# A helical minibinder against a Flexivirga PTS glucose transporter subunit IIA

## The starting design

The starting design is a 64-residue minibinder of three helices, set against the PTS glucose transporter subunit IIA from Flexivirga. All structures here are computed, and every effect on binding is a prediction drawn from them rather than a measurement.

Target sequence: MTTPPLLCPYDGSTVPLADVPDPVLAQGILGGSVALEPERHPGVALAPVGGRVHTRHPHALIIRPADAPATLLHLGVDTVHLQGDGFRSLAEVGDVVAAGDPVVEWDPGFVIEHGLSPVVVVALLDTPPGALAVRPGRYRAGDPLVVSEPGAS

Starting binder sequence: SEENKEKLKKFFEEAKKILYEVFGPDAEIIIDALKIVMEYLLDNPNGVKIFKKAVRKLIKKKLQ

Structure prediction before any mutation:
């Protein structure tokens, strides 16, 4: 089984998952996760993995590859409360995207100006904590984060 | 087993109501993620226990 690369969705730097200001996201309950503090410029978030767009909201989407864990991309914390302001979806449910394809245009600065954290979380659904082990550091959108194999189910 | 699949689906339907109350507008992305997790667990002999624990932990953490 070949795991496709997991790409960094937006320019930024890793932050400890425990420092994410949402207790659900901070605990990695949905699966192995990485958190990124994004650079504060408007731009385009990229698909971290290729697959079919399963779920789409302005601030979040789930991509489901054929033979790998589904991946949640969540832009900011509590950003659902912005009701789409500051976000523009570039993909629709049912679209097939490649890793690195543009999926959401957004502005982390807008999120900050509204008193919310812009932290980006990428989660591999139904994987153990630590399944997504990313070397701490600064990344650009499209950089490989890690090639990991999820634990046996 | 078919019994385990039915238990998972029944629990998930009941859990959705609580998830909407707890997560408000965020509930839809959480529910969609949990549905995928449930699907991965349908053939796991411990799937009911694992799923219930995950959902209950998620709800508990959000309420704190």
């Amino acid at each position: 089984m070949t795991t496709p690369p997991l790409l960094c969705p937006y320019d930024g730097s890793t932050v400890p998952l425990a420092d994410v200001p949402d207790p659900v996201l901070a605990q990695g309950i949905l699966g192995g996760s990485v958190a990124l503090e994004p650079e504060r410029h408007p731009g385009v978030a990229l698909a971290p993995v290729g697959g079919r767009v399963h779920t789409r909201h302005p601030h979040a989407l789930i991509i489901r590859p054929a033979d790998a864990p589904a991946t949640l991309l969540h832009l900011g914390v509590d950003t659902v409360h912005l009701q789409g302001d500051g976000f523009r979806s570039l993909a629709e449910v049912g679209d097939v995207v490649a890793a690195g394809d543009p999926v959401v245009e957004w502005d982390p600065g807008f999120v900050i100006e509204h008193g919310l954290s812009p932290v980006v979380v990428v989660a591999l659904l139904d994987t153990p904590p630590g399944a997504l082990a990313v070397r701490p550091g600064r990344y650009r959108a499209g950089d490989p984060l890690v090639v990991s194999e999820p634990g046996a189910s | 087993s078919e019994e385990n699949k039915e238990k998972l689906k029944k629990f998930f339907e009941e859990a959705k109501k609580i998830l909407y109350e707890v997560f408000g507008p965020d509930a839809e992305i959480i529910i969609d993620a949990l549905k995928i997790v449930m699907e991965y667990l349908l053939d796991n002999p411990n799937g009911v226990k694992i799923f219930k624990k995950a959902v209950r932990k998620l709800i508990k953490k959000k309420l704190q």

Helix 2 of the binder supplies most of the interface. Near its beginning, Pro25 rests against the target's Val80 and His81, and Ile29 sits among the target's Thr55, His57, Ala60, Ile62 and Leu72. Further along, the binder's Ala33, Ile36 and Val37 cover a surface that includes the target's Leu30, His54, Leu125 and Asp126. The binder's Glu39 forms a salt bridge with the target's Arg64, and its Tyr40 makes a hydrogen bond to the backbone of the target's Ala70.

Helix 3 brings Lys57, Leu58 and Lys61 to a patch formed by the target's Val24, Gln27 and Ile29. Helix 1 reaches the target's Val24 through Phe23. Each variant below carries one mutation in the binder and is compared with the incumbent, the best design up to that point.

## Helices 1 and 2

Mutating isoleucine 18 to glutamate leaves the modelled interaction essentially unchanged. This helix 1 position has no persistent contact with the target as either residue, which probably explains why so different a side chain is tolerated. Elsewhere, the binder's Lys62 gains a salt bridge with the target's Asp78, without evident benefit. The starting design remains the incumbent.

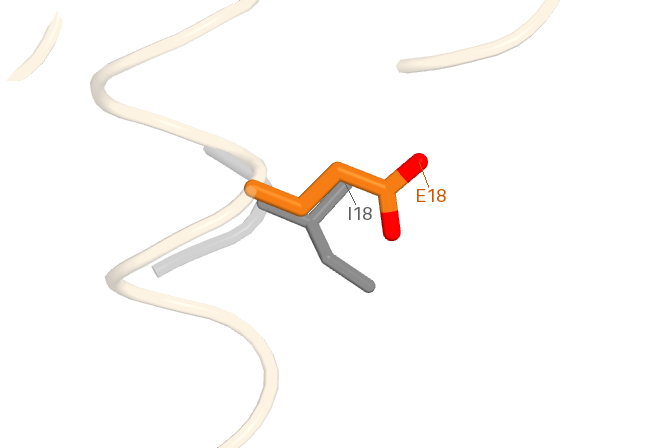
Isoleucine 18 to glutamate, with the old side chain in gray and the new one in orange; target residues, blue in these close-ups, are too distant to appear here. Throughout, dashed lines are the polar contacts of just the one model drawn; the text follows the consensus of the predictions, so the two can differ.

With leucine 34 changed to glutamine, the design is less likely to bind, by the model. Leu34 lies in helix 2 and only grazes the target's Leu30, yet the variant cannot be placed on the target with confidence. So light a contact hardly accounts for the loss. The leucine may help hold the binder's own helices together, a job for which a polar amide is less suited. Leu34 is kept.

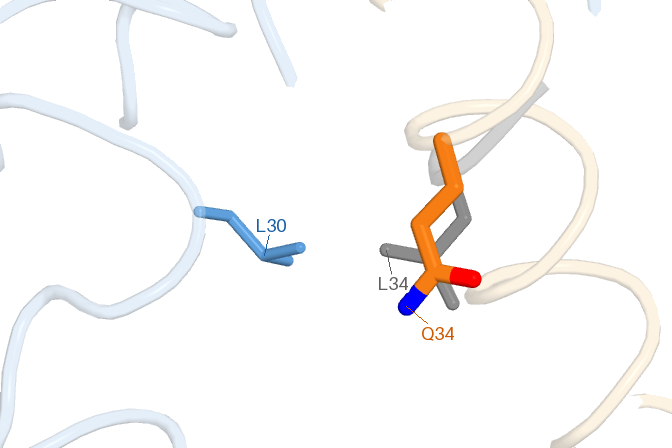
Leucine 34 to glutamine beside the target's Leu30, with the variant overlaid on the earlier design's pose.

The mutation of isoleucine 36 to valine is expected to help. Ile36, on helix 2, lies against the target's His54, Ala70 and Leu125, and valine keeps His54 and Leu125 while giving up Ala70. One turn away, the binder's Asp32 shifts its hydrogen bond from the target's Thr55 to His57. Valine is branched and nonpolar like isoleucine but one carbon smaller, so it may let the helix settle more comfortably. This variant becomes the incumbent.

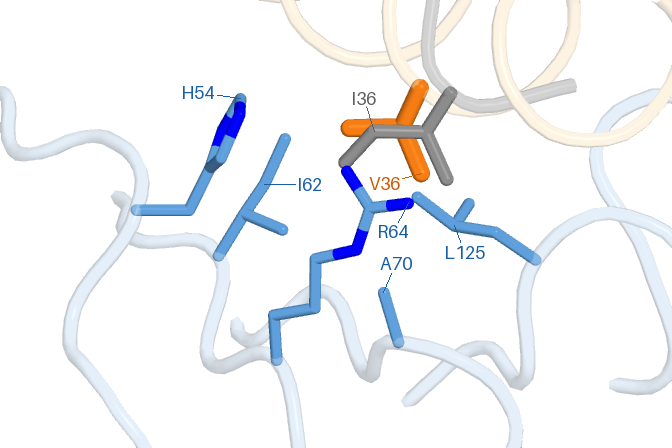
Isoleucine 36 to valine among the target's His54, Ile62, Arg64, Ala70 and Leu125.

When aspartate 26 is changed to tyrosine, the modelled interaction gets weaker. In the incumbent, Asp26 touches the target's Val80 and lies close to the like charges of the target's Asp22 and Asp78. Removing its charge might seem attractive, but the tyrosine variant has no reliable placement. The ring may be too bulky here, or the aspartate may stabilize the beginning of helix 2, as acidic residues often do. Asp26 stays.

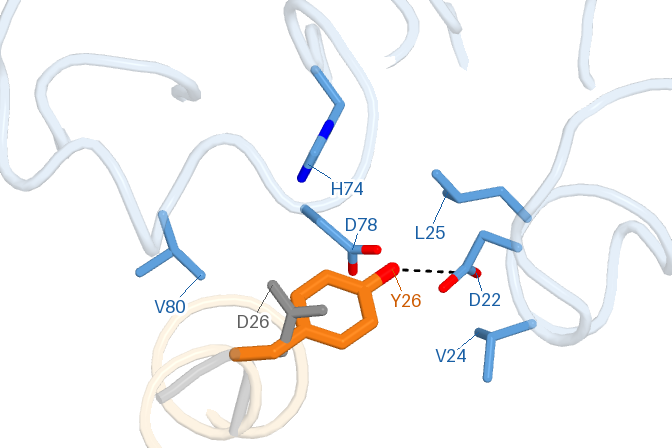
Aspartate 26 to tyrosine near the target's Asp22, Val24, His74, Asp78 and Val80.

Changing valine 36 to glutamine makes the design much less likely to bind, by the model. The valine meets the target's His54 and Leu125, whereas the glutamine variant has no dependable binding geometry. Since both isoleucine and valine are accommodated, the likely difficulty is a longer, polar side chain in a place suited to compact hydrocarbon. The incumbent retains Val36.

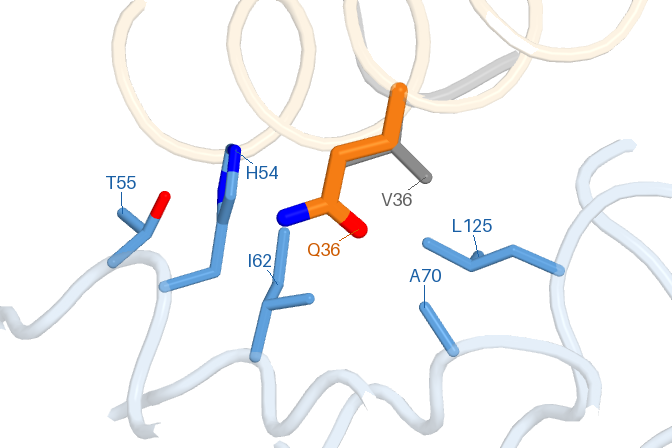
Valine 36 to glutamine, superimposed on the earlier design's pose, with the target's His54, Thr55, Ile62, Ala70 and Leu125.

## Charged positions on helices 2 and 3

Mutating lysine 61 to glutamate is expected to make little difference. In the incumbent, this helix 3 lysine lies along the target's Pro23, Gln27 and Ile29. Glutamate keeps the contacts with Gln27 and Ile29 but loses Pro23, while the binder's Leu34 comes to rest against the target's Leu30. Neither residue at position 61 forms a salt bridge with the target, and the neutral result suggests that the sign of the charge matters little. The mutation is not adopted.

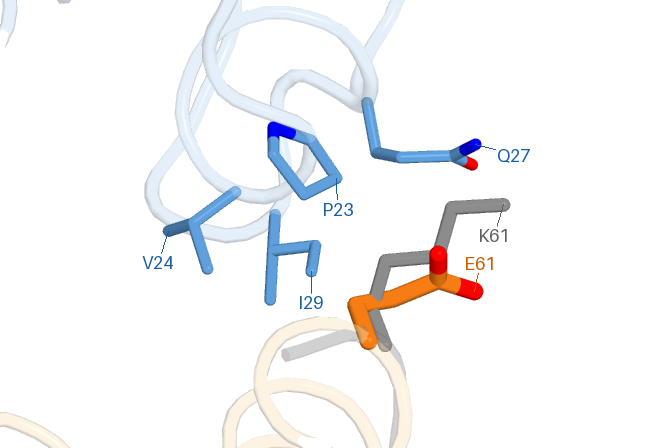
Lysine 61 to glutamate next to the target's Pro23, Val24, Gln27 and Ile29.

The change of aspartate 32 to glutamate is expected to hurt. Asp32, in helix 2, touches the target's Thr55 and makes a hydrogen bond to its His57. Glutamate preserves the charge, but the model no longer settles on a trustworthy arrangement of the two proteins. Hydrogen bonds depend on distance and angle, and the extra methylene may carry the carboxylate past its partner. Asp32 is retained.

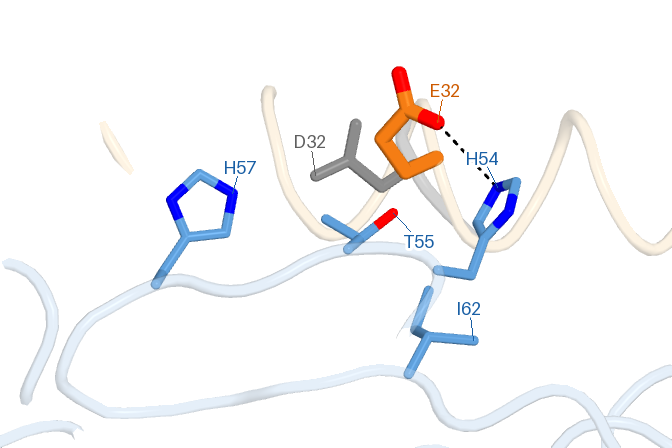
Aspartate 32 to glutamate beside the target's His54, Thr55, His57 and Ile62.

With lysine 57 mutated to arginine, the modelled interaction holds about steady. The helix 3 lysine leans on the target's Ile29, and arginine only brushes that residue. Both side chains are long and positively charged, and neither has a charged partner on the target, so the position seems to be a tolerant edge of the interface. The incumbent is unchanged.

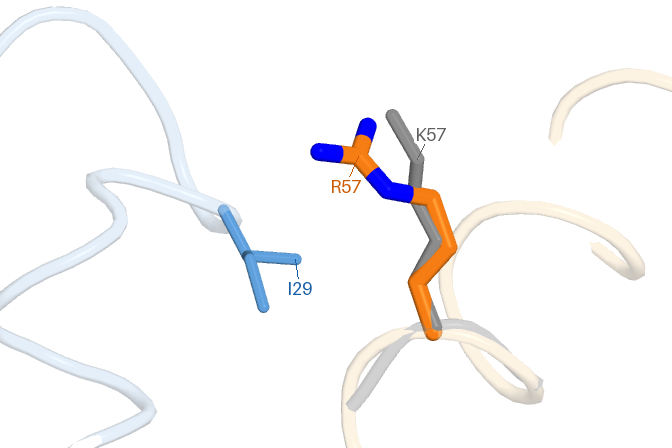
Lysine 57 to arginine alongside the target's Ile29.

## Along helix 2

The modelled interaction gets much weaker when valine 36 is changed to threonine. In place of the valine's contacts with the target's His54 and Leu125, the model offers only an uncertain placement. This comparison is informative because threonine has nearly the shape of valine, with a hydroxyl replacing one methyl group. Taken with the glutamine variant, it suggests that polarity is costly here even when the size is suitable. Val36 stays in place.

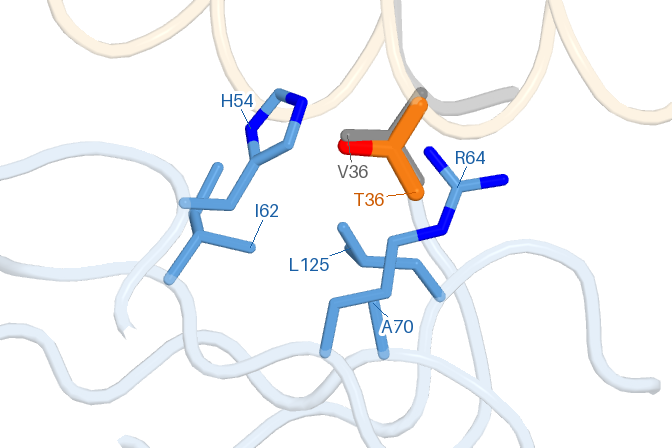
Valine 36 to threonine, overlaid on the earlier design's pose, among the target's His54, Ile62, Arg64, Ala70 and Leu125.

Mutating proline 25 to tyrosine is expected to hurt substantially. Pro25 fits against the target's Val80 and His81, and the tyrosine variant cannot be positioned reliably. Proline offers a compact nonpolar surface and restricts the backbone where helix 2 begins. A large aromatic side chain plausibly disturbs both the fit and the local backbone shape, although this variant cannot separate the two effects. The proline is kept.

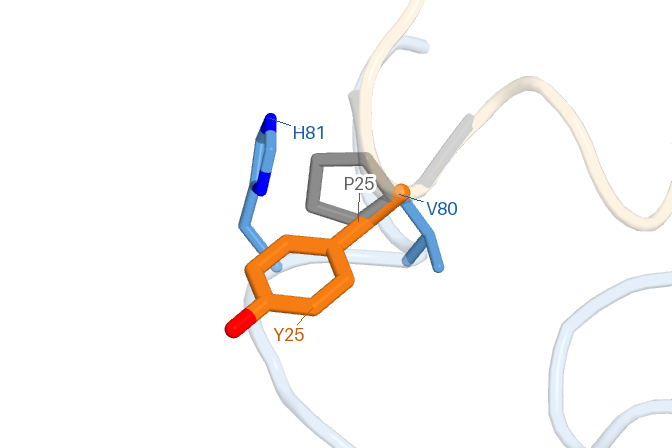
Proline 25 to tyrosine facing the target's Val80 and His81.

With valine 37 changed to isoleucine, the design is much more likely to bind, by the model. Val37 contacts the target's Asp126, and isoleucine keeps that contact while also reaching the target's Leu30. The added carbon appears to fill a gap against a hydrophobic partner. Neighboring positions can therefore differ in their preferred size, with valine favored at 36 and isoleucine at 37. Ile37 joins Val36 in the new incumbent.

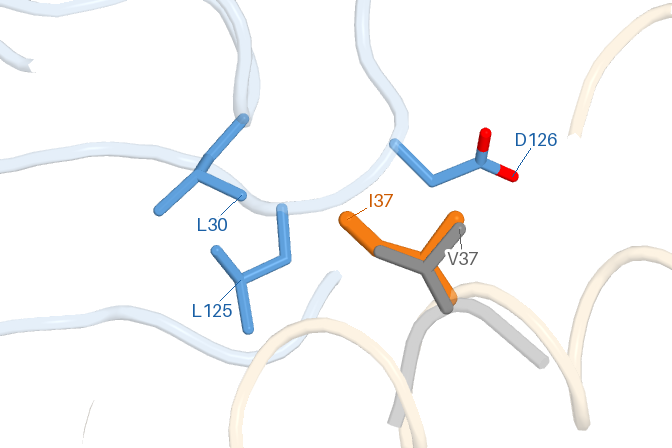
Valine 37 to isoleucine with the target's Leu30, Leu125 and Asp126.

Changing tyrosine 40 to aspartate makes the modelled interaction far weaker. The tyrosine forms a hydrogen bond with the backbone of the target's Ala70 and lies against its Asp126. Aspartate loses both interactions, gains a salt bridge with the target's Arg64, and brings a negative charge close to Asp126. The new ion pair apparently cannot repay the lost ring contact, the lost hydrogen bond and the added repulsion. Tyr40 remains.

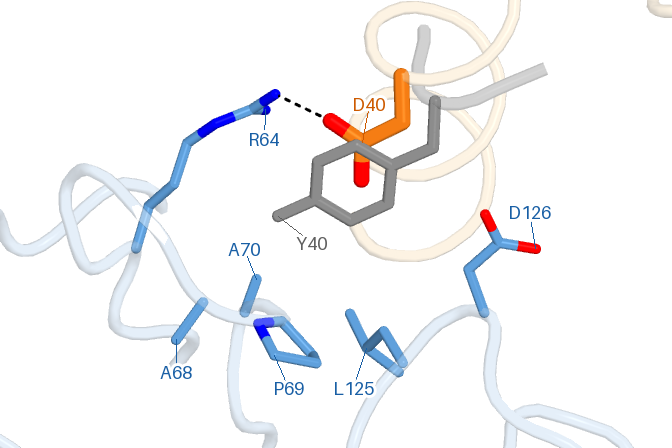
Tyrosine 40 to aspartate near the target's Arg64, Ala68, Pro69, Ala70, Leu125 and Asp126.

The mutation of isoleucine 37 to threonine is expected to hurt severely. Ile37 spans the target's Leu30 and Asp126, whereas the threonine variant leaves the binding geometry unresolved. Threonine is both shorter and more polar, so it probably fails to reach Leu30 and is harder to shield from water. The order of isoleucine, then valine, then threonine fits a preference for nonpolar bulk, despite the neighboring aspartate. The incumbent keeps Ile37.

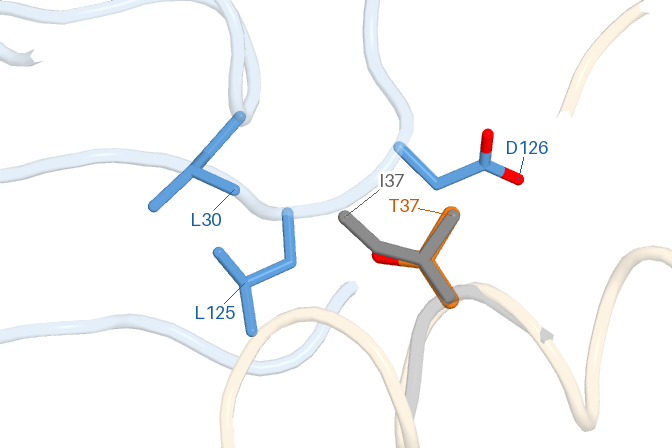
Isoleucine 37 to threonine, placed on the earlier design's pose, beside the target's Leu30, Leu125 and Asp126.

When the binder's isoleucine 29 is mutated to phenylalanine, the design becomes far less likely to bind, by the model. The isoleucine nestles among the target's His57, Ala60, Ile62 and Leu72, and no convincing complex emerges with phenylalanine. Both residues are hydrophobic, which points to shape as the cause. A broad, rigid ring may not fit a hollow that accepts a branched aliphatic chain. This mutation is set aside.

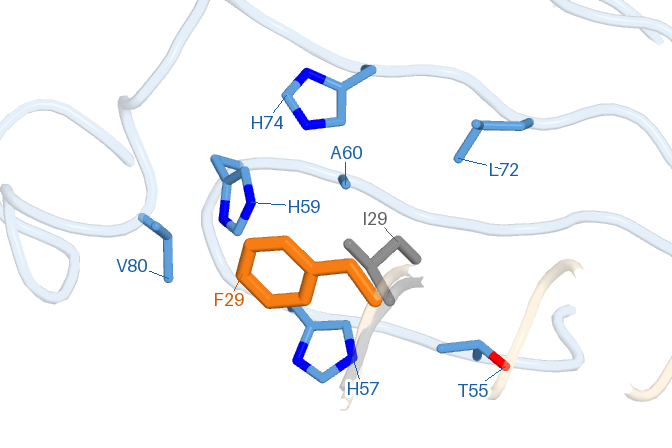
The binder's isoleucine 29 to phenylalanine, overlaid on the earlier design's pose, with the target's Thr55, His57, His59, Ala60, Leu72, His74 and Val80.

## Helix 3 and the edge of helix 2

A much weaker modelled interaction follows the change of leucine 58 to histidine. Leu58, on helix 3, sits against the target's Val24, Ile29 and Leu30, an entirely aliphatic patch. The histidine variant's position on the target is uncertain. A flat, polar ring is probably a poor match for this surface in shape, and perhaps in chemistry too. Leu58 is retained.

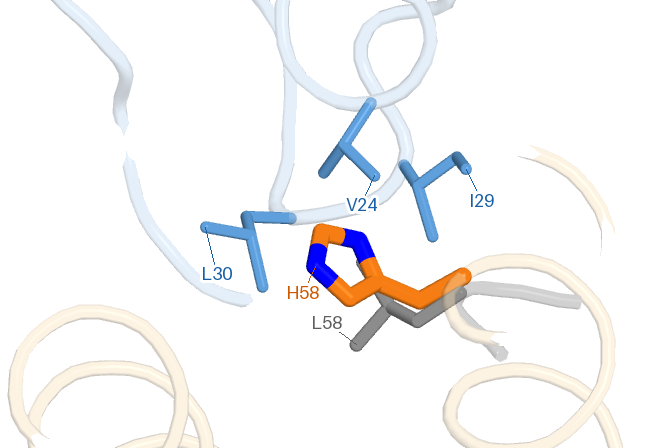
Leucine 58 to histidine, superimposed on the earlier design's pose, facing the target's Val24, Ile29 and Leu30.

With lysine 61 mutated to alanine, the modelled interaction gets stronger. The lysine now lies along the target's Gln27 and Ile29, while alanine instead meets the target's Pro23 and Val24. A methyl group suits these nonpolar partners and may allow helix 3 to approach more closely. Because glutamate here was neutral, the gain seems to come from a small uncharged side chain, rather than simply from losing the positive charge. Ala61 is carried forward with Val36 and Ile37.

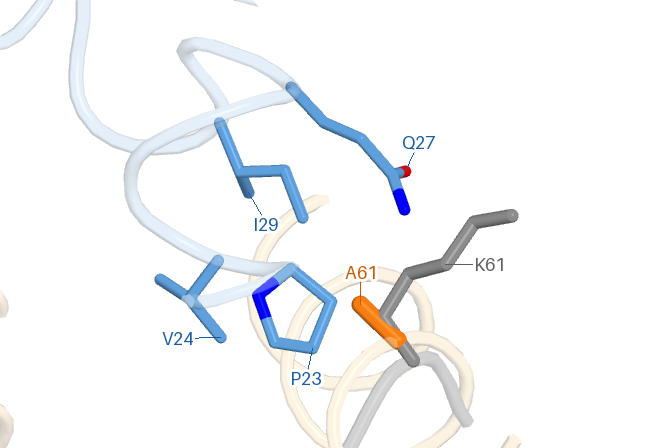
Lysine 61 to alanine beside the target's Pro23, Val24, Gln27 and Ile29.

Mutating leucine 58 to phenylalanine is expected to hurt greatly. Phenylalanine touches the same target residues as leucine, namely Val24, Ile29 and Leu30, but the binder's Ala33 and Ile37 both lose contact with the target's Leu30. The larger ring appears to keep its own contacts at the expense of those on helix 2. Together with the histidine variant, this suggests that rings fit poorly here, whether polar or nonpolar. The incumbent keeps its leucine.

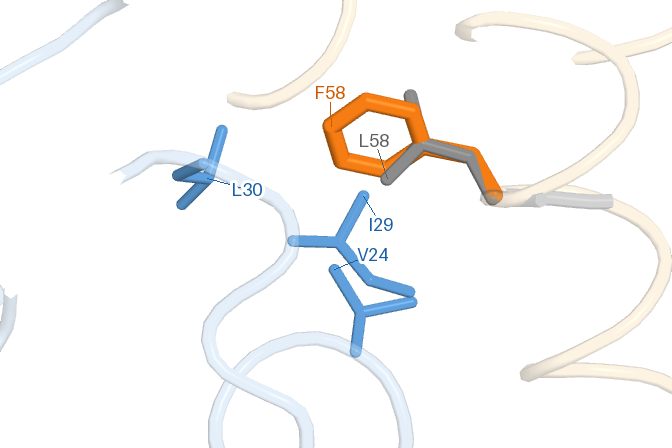
Leucine 58 to phenylalanine against the target's Val24, Ile29 and Leu30.

After glutamate 28 is changed to alanine, the design is about as likely to bind as before, by the model. Glu28, on helix 2, rests against the target's His57 without a hydrogen bond or salt bridge, and alanine makes only a glancing contact. The glutamate therefore seems to contribute little, in contrast to the binder's Asp32, which makes a hydrogen bond to the same histidine. The mutation is not carried forward.

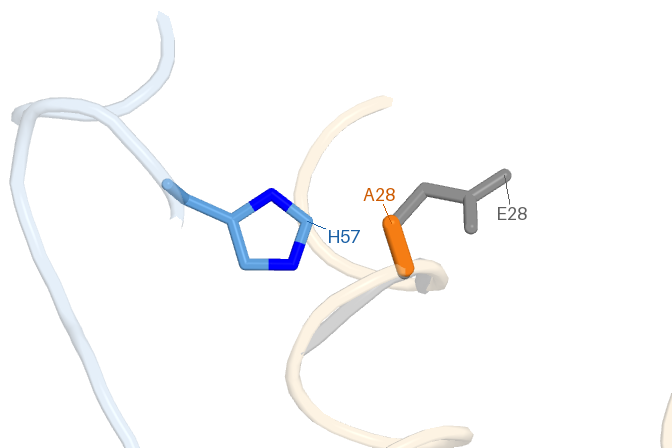
Glutamate 28 to alanine next to the target's His57.

## The resulting design

The best design overall carries three mutations: isoleucine 36 to valine, valine 37 to isoleucine and lysine 61 to alanine. Its modelled interaction is much stronger than that of the starting design, and its interface is predicted with confidence.

Final binder sequence: SEENKEKLKKFFEEAKKILYEVFGPDAEIIIDALKVIMEYLLDNPNGVKIFKKAVRKLIKAKLQ

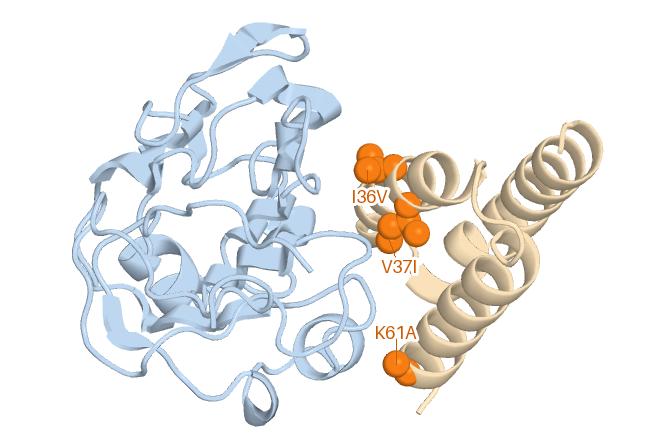
The final complex, with the target in pale blue, the binder in pale orange and the side chains that differ from the start as orange spheres.

## What this target wants from a binder

The predictions favor a helix presenting closely sized aliphatic side chains. The binder's Ile29 occupies the hollow by the target's Ala60, Ile62 and Leu72, its Val36 meets His54 and Leu125, and its Ile37 reaches Leu30. On helix 3, the model prefers leucine at 58 against the target's Val24, Ile29 and Leu30, and a small alanine at 61 against Pro23 and Val24. Around this core, it favors keeping the binder's Pro25, Asp26 and Leu34, along with Asp32 for its hydrogen bond to the target's His57 and Tyr40 for its bond to the Ala70 backbone.

The changes predicted to cost most are polar residues at binder positions 36 and 37, aromatic rings at 25, 29 and 58, and aspartate at 40, close to the target's Asp126. Glutamine at 34, tyrosine at 26 and glutamate at 32 are also expected to hurt, though less. Positions 18, 28 and 57 tolerate the substitutions tried. Across the series, the predicted gains come from adjusting the size of side chains at nonpolar surfaces, while newly formed salt bridges bring no net improvement.